# Designing a minibinder for small ribosomal subunit protein bS6c from Phaeocystis

Target sequence: MRKELELYEIILLLDPNLIDNEVNNKIEFYQEFLMGKGSKVMVQNQGRKGLSYAIKKFEAANFIQIVFLGNGKLINLLNSTIRRDERVLRHIVTKLNKTF

Starting binder sequence: SDEEKEEKLYLKLMIYVVVNTAKALINGNSSVSMKFPTDPKYNVPAGMSRLGKLISVYNILKDLLKKTPKDDEDYEIVKEAIKKVKAKIKKLKQ

Computed backbone of the complex, before any changes:
Amino acid sequence: MRKELELYEIILLLDPNLIDNEVNNKIEFYQEFLMGKGSKVMVQNQGRKGLSYAIKKFEAANFIQIVFLGNGKLINLLNSTIRRDERVLRHIVTKLNKTF
Amino acid sequence: SDEEKEEKLYLKLMIYVVVNTAKALINGNSSVSMKFPTDPKYNVPAGMSRLGKLISVYNILKDLLKKTPKDDEDYEIVKEAIKKVKAKIKKLKQ
């Protein structure tokens, strides 16, 4: 049985020392991962931003917003993939029920 | 139908991302970019000037407004974003 699709947002905080090409490669990886699972995806690259407190001794990060259609099964797969990615300092998943 | 629900969710997704990009540009984030693999016409690449990005976002928002039902709560959100982006463009051109 097909699970109901919902709108999700994930914020990825990437290693601030990645150069632009490396950031783009990381974006393409997660974009293609989600699209390969049948998801529709949109990505905002917010650029390099300072952190209120250090994460893994970094005081900045590359902030990537990914908004996609998915379900709990896709979220579990995505979380597992991200946990294996050493360049992702932190990630935050939010279900978007009512927007804005 | 399931297809109609998915298309409605995708429209919501587009509006959410484009409005957030507009807010970031208005607030001075010249580095923001956005990518829509399914709809590359909505891409705003990183190398564009802040003013160029705002103009691109303005045009994208106008297209999204056409696709948004007038009785949808998102309609007013898109209209408000258009007004704010237009005002910012005008200010930056002076």
């Amino acid at each position: 049985m097909r699970k109901e699709l919902e709108l999700y947002e994930i914020i990825l905080l990437l290693d601030p020392n990645l150069i632009d090409n490396e950031v783009n490669n990381k974006i393409e990886f997660y974009q293609e991962f989600l699209m390969g699972k049948g998801s529709k995806v949109m990505v905002q690259n917010q650029g390099r931003k300072g952190l209120s407190y250090a994460i893994k001794k970094f005081e900045a990060a590359n902030f990537i917003q990914i908004v996609f259609l998915g379900n709990g099964k896709l979220i579990n797969l995505l979380n597992s993939t991200i946990r294996r990615d050493e360049r992702v300092l932190r990630h935050i998943v939010t279900k978007l029920n009512k927007t804005f | 139908s399931d297809e109609e629900k998915e298309e409605k969710l995708y429209l919501k997704l587009m509006i959410y991302v484009v409005v957030n990009t507009a807010k970031a540009l208005i607030n001075g984030n010249s580095s923001v970019s956005m990518k829509f693999p399914t709809d590359p016409k909505y891409n705003v690449p990183a190398g564009m000037s802040r003013l160029g990005k705002l103009i691109s976002v303005y045009n994208i928002l106008k297209d999204l407004l056409k696709k948004t039902p007038k009785d949808d709560e998102d309609y007013e959100i898109v209209k408000e974003a258009i007004k704010k982006v237009k005002a910012k463009i005008k200010k930056l051109k002076q």

All structures and outcomes described here are computed rather than measured, and each design is judged at its predicted binding interface.

## 1. K35Q

The first mutant carries K35Q, and relative to the starting design its predicted binding improves. In the binder's first strand, K35 forms a salt bridge with target E28 and a backbone hydrogen bond with target V43. Glutamine gives up the salt bridge but keeps the backbone pairing. The charge is evidently dispensable, although the contacts do not explain the gain. K35Q is carried forward.

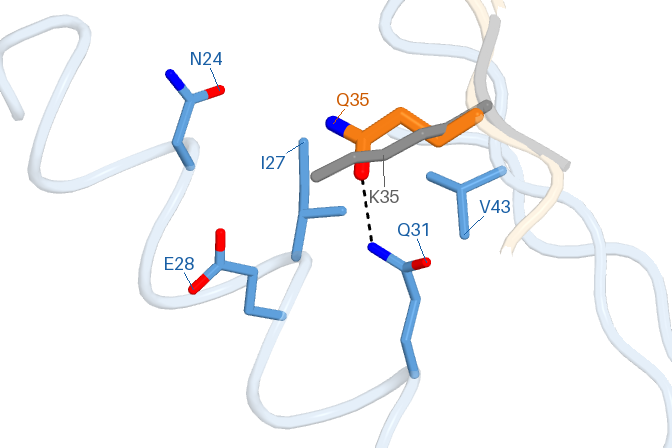
The K35Q swap near target E28, Q31 and V43, with the old side chain in gray, the new one in orange and target residues in blue. Throughout, dashed lines are the polar contacts of just the one model drawn; only those that persist from model to model count as bonds in the text.

## 2. V32Y

With V32Y, the binder is predicted to hold the target more loosely than the best design so far. The loop residue V32 rests against target Q44. Tyrosine also reaches target Q46 and K49, hydrogen-bonding to the latter. Meanwhile, the hydrogen bond to the backbone of target Q46 passes from binder N29 to S31. The bulky ring may disturb the loop at a cost that its added contacts cannot repay. Valine stays.

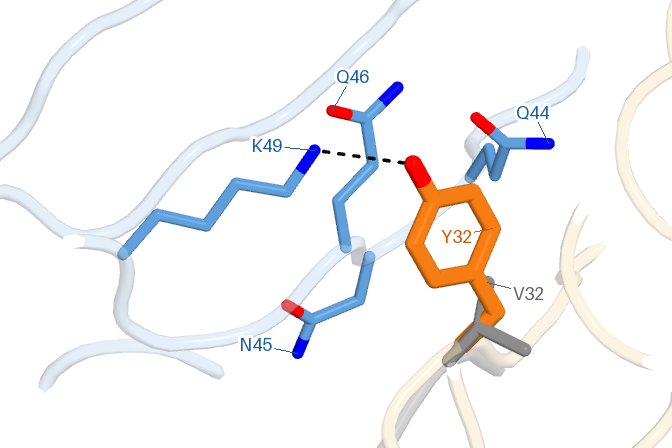
The V32Y swap beside target Q44, Q46 and K49.

## 3. Y16K and E73D

Computed binding strength for the Y16K, E73D mutant is far lower than for the best design so far. Y16, in the binder's first helix, hydrogen-bonds to target E9 and packs against E9, V67, L96 and F100. Lysine forms a salt bridge with E9 but loses F100, as does neighboring binder I15. Position 73, in the third helix, has no stable target contact with either acid. The swaps are not separated, but loss of the aromatic ring is the likelier cause, since a flexible, charged chain covers a nonpolar surface poorly. Neither is kept.

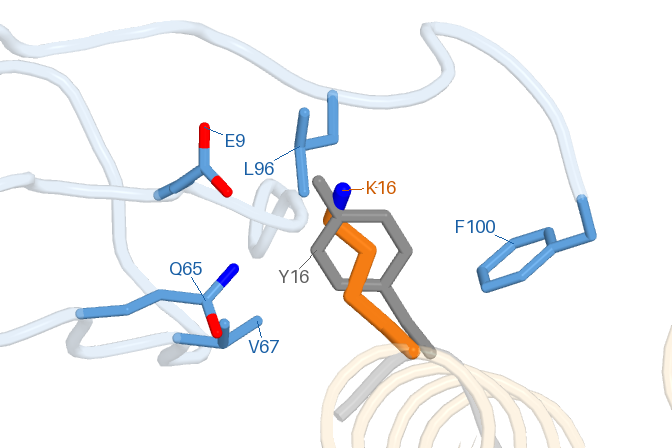
The Y16K swap among target E9, V67, L96 and F100.

## 4. L13H and V32I

When L13H is paired with V32I, predicted binding deteriorates. L13, in the binder's first helix, lies on a hydrophobic patch formed by target L7, M42, V67, F68 and L69. The more polar histidine retains only L7 from this patch and touches target L96 instead. I32 keeps valine's contact with target Q44 and adds Q46. Withdrawal from the patch plausibly explains the decline, though the isoleucine may contribute. Both swaps are dropped.

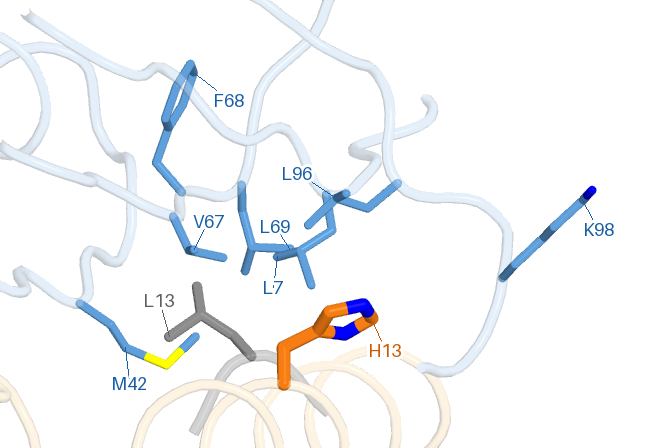
The L13H swap with target L7, M42, V67, F68, L69 and L96.

## 5. E73V

The E73V mutant is expected to bind about as tightly as the best design so far. Neither glutamate nor valine at this third-helix position touches the target consistently, which probably explains why removing the charge matters so little. Glutamate is retained.

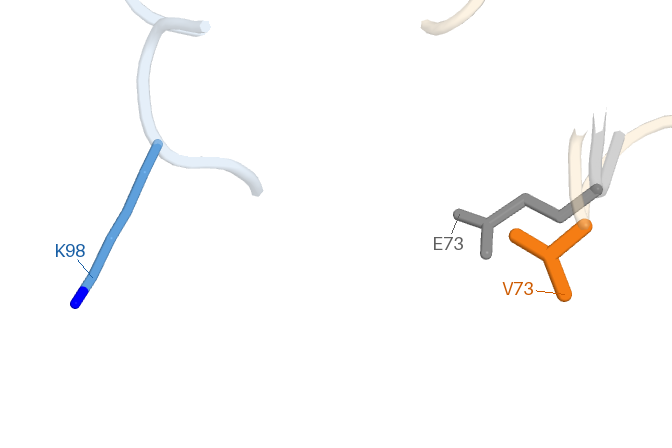
The E73V swap, shown with target K98.

## 6. L13M

Modelled binding strength for L13M is level with the best design so far. Methionine preserves all of leucine's contacts, including target F68 and L69, and extends to target V41. Binder E6 also gains a salt bridge with target K40. A flexible hydrophobic chain thus appears to serve the patch as well as leucine, but the extra contacts bring no advantage, and L13 stays.

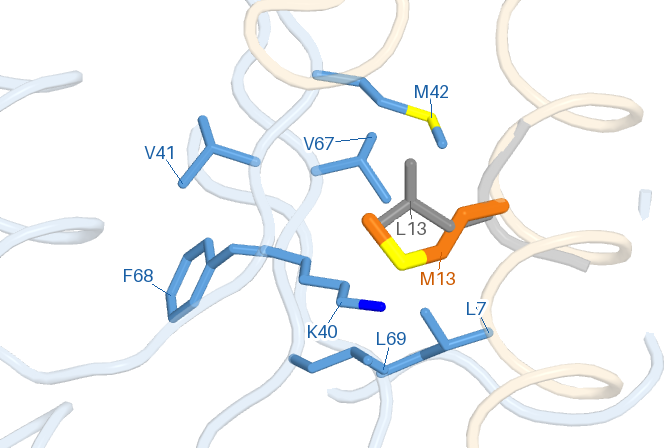
The L13M swap against target L7, V41, M42, V67, F68 and L69.

## 7. A24L and T38D

With A24L and T38D together, predicted binding improves. A24, in the binder's first helix, makes no lasting target contact, whereas the longer leucine packs against target Q46. In the loop after the binder's strand, T38 only grazes target M35, and aspartate similarly brushes target K40 and V41. Binder E6, L9 and Y10 gain contacts with target L69, L7 and M42, respectively. Added packing and a negative charge near a lysine could each help, so neither swap can take the credit alone. Both are carried forward, joining K35Q.

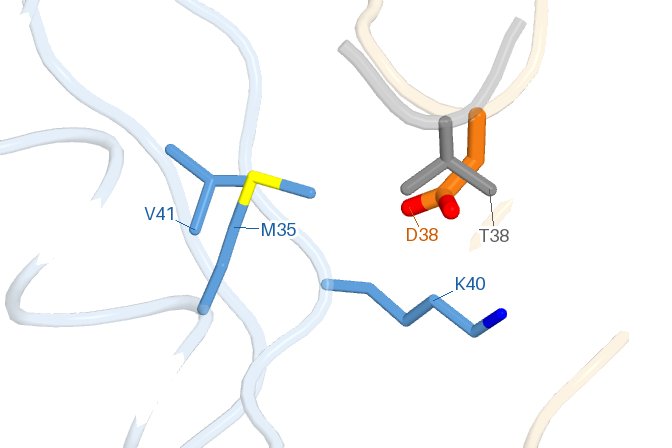
The T38D swap near target M35, K40 and V41.

## 8. I77L

Carrying I77L, the binder is predicted to hold the target much as the best design so far does. Although I77, in the third helix, touches target F100 in the starting model, it has no persistent contact in the present one, and neither does leucine. A conservative swap at the margin of the interface plausibly has little to alter. Isoleucine remains.

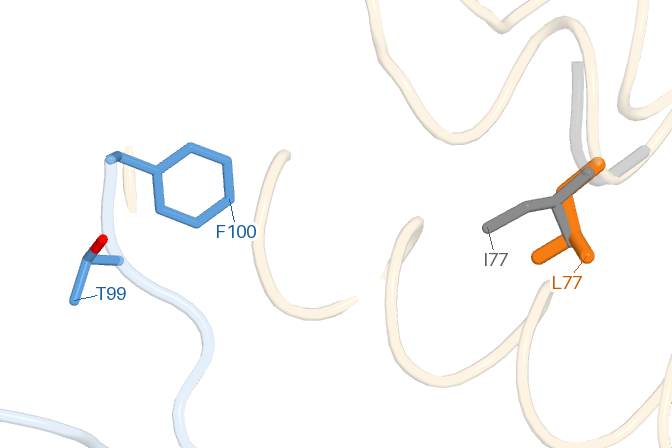
The I77L swap near target T99 and F100.

## 9. Y10W and L13E

Computed binding strength for the Y10W, L13E mutant is about equal to that of the best design so far. Y10, in the binder's first helix, contacts target K40 and M42, and the larger tryptophan spreads further, onto L7, V41, F68 and L69. E13 keeps target L7 but leaves M42, V67, F68 and L69 in favor of L96 and K98. Tryptophan therefore covers much of the surface that leucine vacates, so the unchanged result may conceal opposing effects. The pair is not adopted.

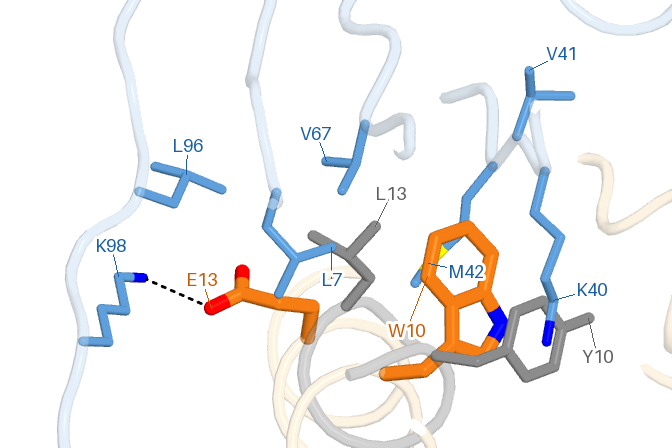
The Y10W and L13E swaps with target L7, K40, V41, M42, V67, L96 and K98.

## 10. Y10F

Under Y10F, predicted binding persists essentially unchanged. Phenylalanine still lies against target K40 but loses target M42, which binder M34 now touches. The tyrosine hydroxyl makes no hydrogen bond to the target, consistent with its removal costing little. Y10 is left in place.

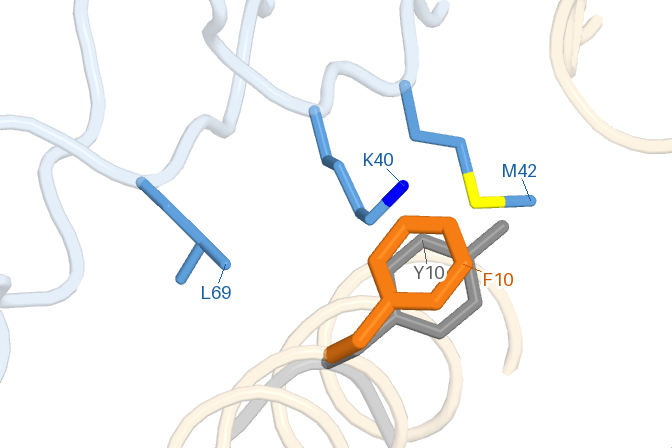
The Y10F swap beside target K40, M42 and L69.

## 11. L13V and D38Q

With L13V and D38Q, the binder is expected to hold the target far more loosely than the best design so far. Valine maintains contact with target L7, M42 and V67 but falls short of F68 and L69. Where D38 merely brushes the target, glutamine packs against its M35 and K40 and hydrogen-bonds to the backbone of its S39 and V41. Incomplete coverage of the hydrophobic patch is a reasonable explanation, although the change of charge and shape at position 38 cannot be excluded. Both swaps are discarded.

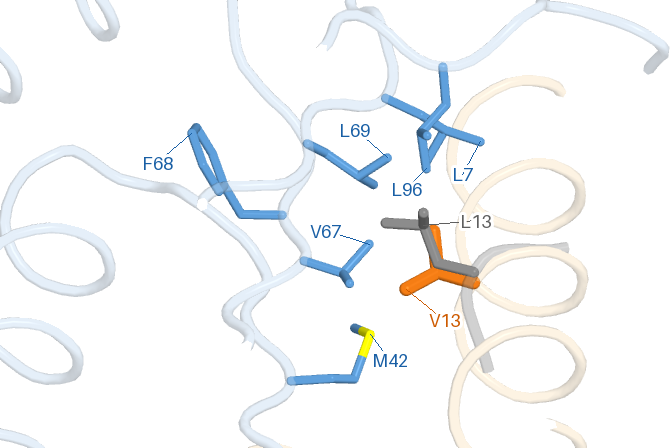
The L13V swap with target L7, M42, V67, F68 and L69.

## 12. L13E

Modelled binding strength for L13E alone is far lower than for the best design so far. Glutamate touches target L7, M42, V67 and L96 and forms a salt bridge with target K98, yet it loses F68 and L69. The ion pair apparently cannot make up for placing a charge on a nonpolar surface. This mutant differs from mutant 9 only in lacking Y10W, so tryptophan is what offsets the penalty there, probably by covering F68 and L69. Leucine is kept.

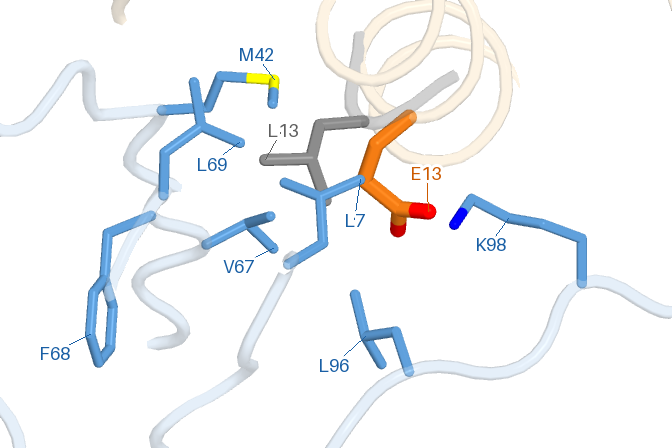
The L13E swap among target L7, M42, V67, F68, L69, L96 and K98.

## 13. L13K

With L13K, predicted binding deteriorates sharply. Lysine lies along target L7, M42 and V67 but also misses F68 and L69, and binder E6 and L9 lose their packing on target L5. Since either charge is costly at position 13 while methionine is tolerated, the patch seems to need nonpolar coverage out to F68 and L69. The swap is rejected.

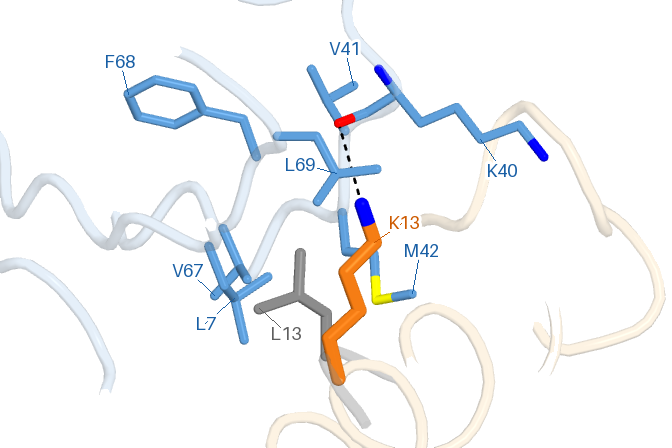
The L13K swap against target L7, M42, V67, F68 and L69.

## 14. V17T and S33Q

The V17T, S33Q mutant is predicted to bind far more loosely than the best design so far. V17, one helical turn from L13, packs on target M42 and V67. Threonine keeps only M42, and binder Y10 and M14 both lose contact with that methionine. In the binder's strand, Q33 preserves serine's backbone hydrogen bond with target N45 and adds side-chain packing there. A hydroxyl introduced into the hydrophobic cluster is the more likely culprit, but the swaps are not tested apart. Neither is retained.

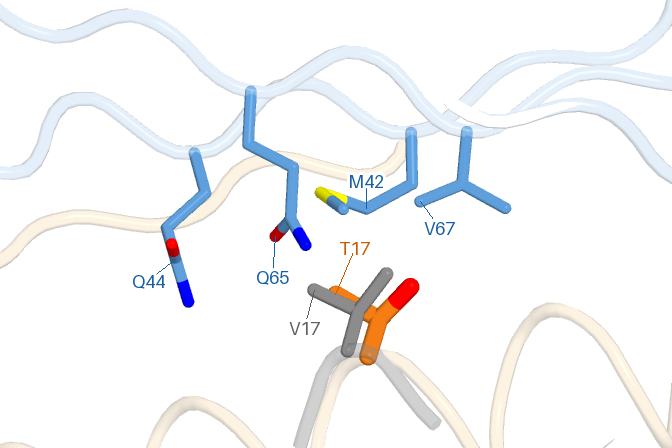
The V17T swap near target M42, Q44 and V67.

## 15. F36D

Computed binding strength for F36D is higher than for the best design so far. Phenylalanine and aspartate both touch target M42 from the loop just after the binder's strand. Nearby, binder M34 gains target Q44 and binder P37 gains target V41, while a few contacts from the first helix lapse. The smaller residue may let the strand and loop settle against the target, though the contacts alone do not account for the improvement. F36D is carried forward.

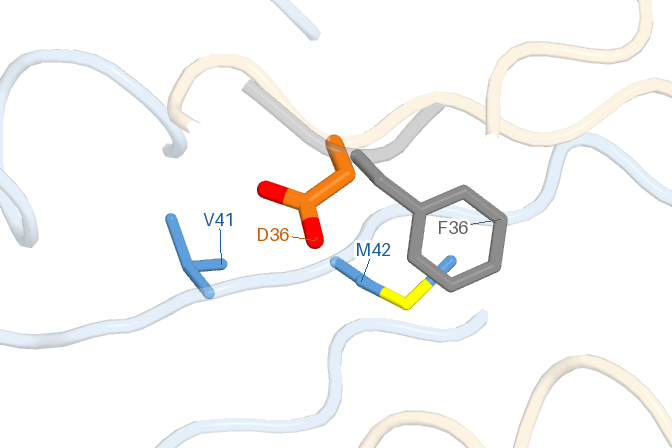
The F36D swap beside target V41 and M42.

## 16. D38M

With D38M, predicted binding remains about the same. In the best design so far, binder D38 now forms a salt bridge with target K40. Methionine packs against that lysine instead, and binder E6 takes over the salt bridge. This exchange may explain why the charge at position 38 can be spared. Aspartate stays.

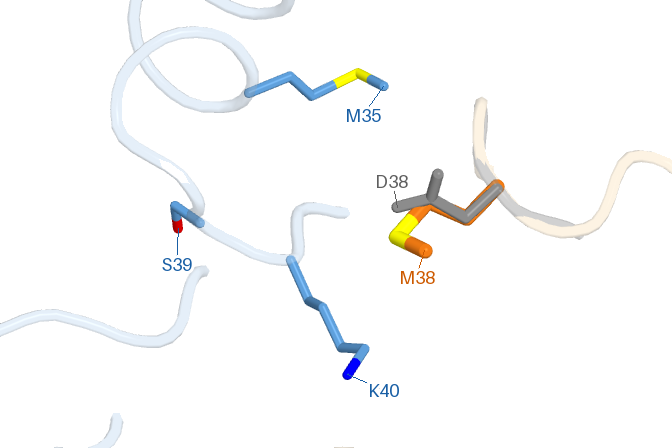
The D38M swap near target M35, S39 and K40.

## What the target asks of a binder

The best design overall is mutant 15, which combines A24L, K35Q, F36D and T38D. Its predicted binding is far better than that of the starting design, and its interface is modelled with confidence.

Final binder sequence: SDEEKEEKLYLKLMIYVVVNTAKLLINGNSSVSMQDPDDPKYNVPAGMSRLGKLISVYNILKDLLKKTPKDDEDYEIVKEAIKKVKAKIKKLKQ

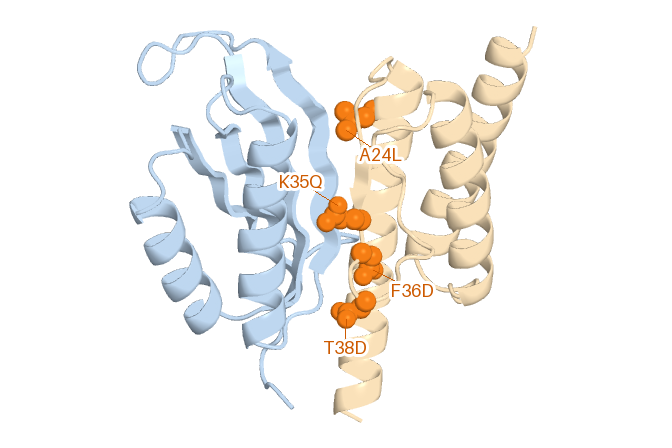
The final complex, with the target in pale blue, the binder in pale orange and side chains that differ from the start as orange spheres.

The predictions favor a helix that covers the target's hydrophobic patch at L7, M42, V67, F68 and L69. Binder position 13 is best filled by leucine or methionine. A charge there is costly, although tryptophan at position 10 can compensate for glutamate, and otherwise tyrosine and phenylalanine serve equally at position 10. Evidence from paired swaps also supports a nonpolar valine at 17 and a tyrosine at 16, which hydrogen-bonds to target E9 while covering V67, L96 and F100.

Alongside this helix, the favored design pairs the backbone of binder residues 33 and 35 with target N45 and V43. The models prefer glutamine to lysine at 35, aspartate to phenylalanine at 36, and valine to tyrosine at 32. Leucine at 24, against target Q46, and aspartate at 38, beside target K40, help as a pair, though methionine also serves at 38. The swaps tried alone at 73 and 77 make little difference. Above all, the predictions argue against giving up hydrophobic coverage from the first helix in exchange for salt bridges or additional polar contacts.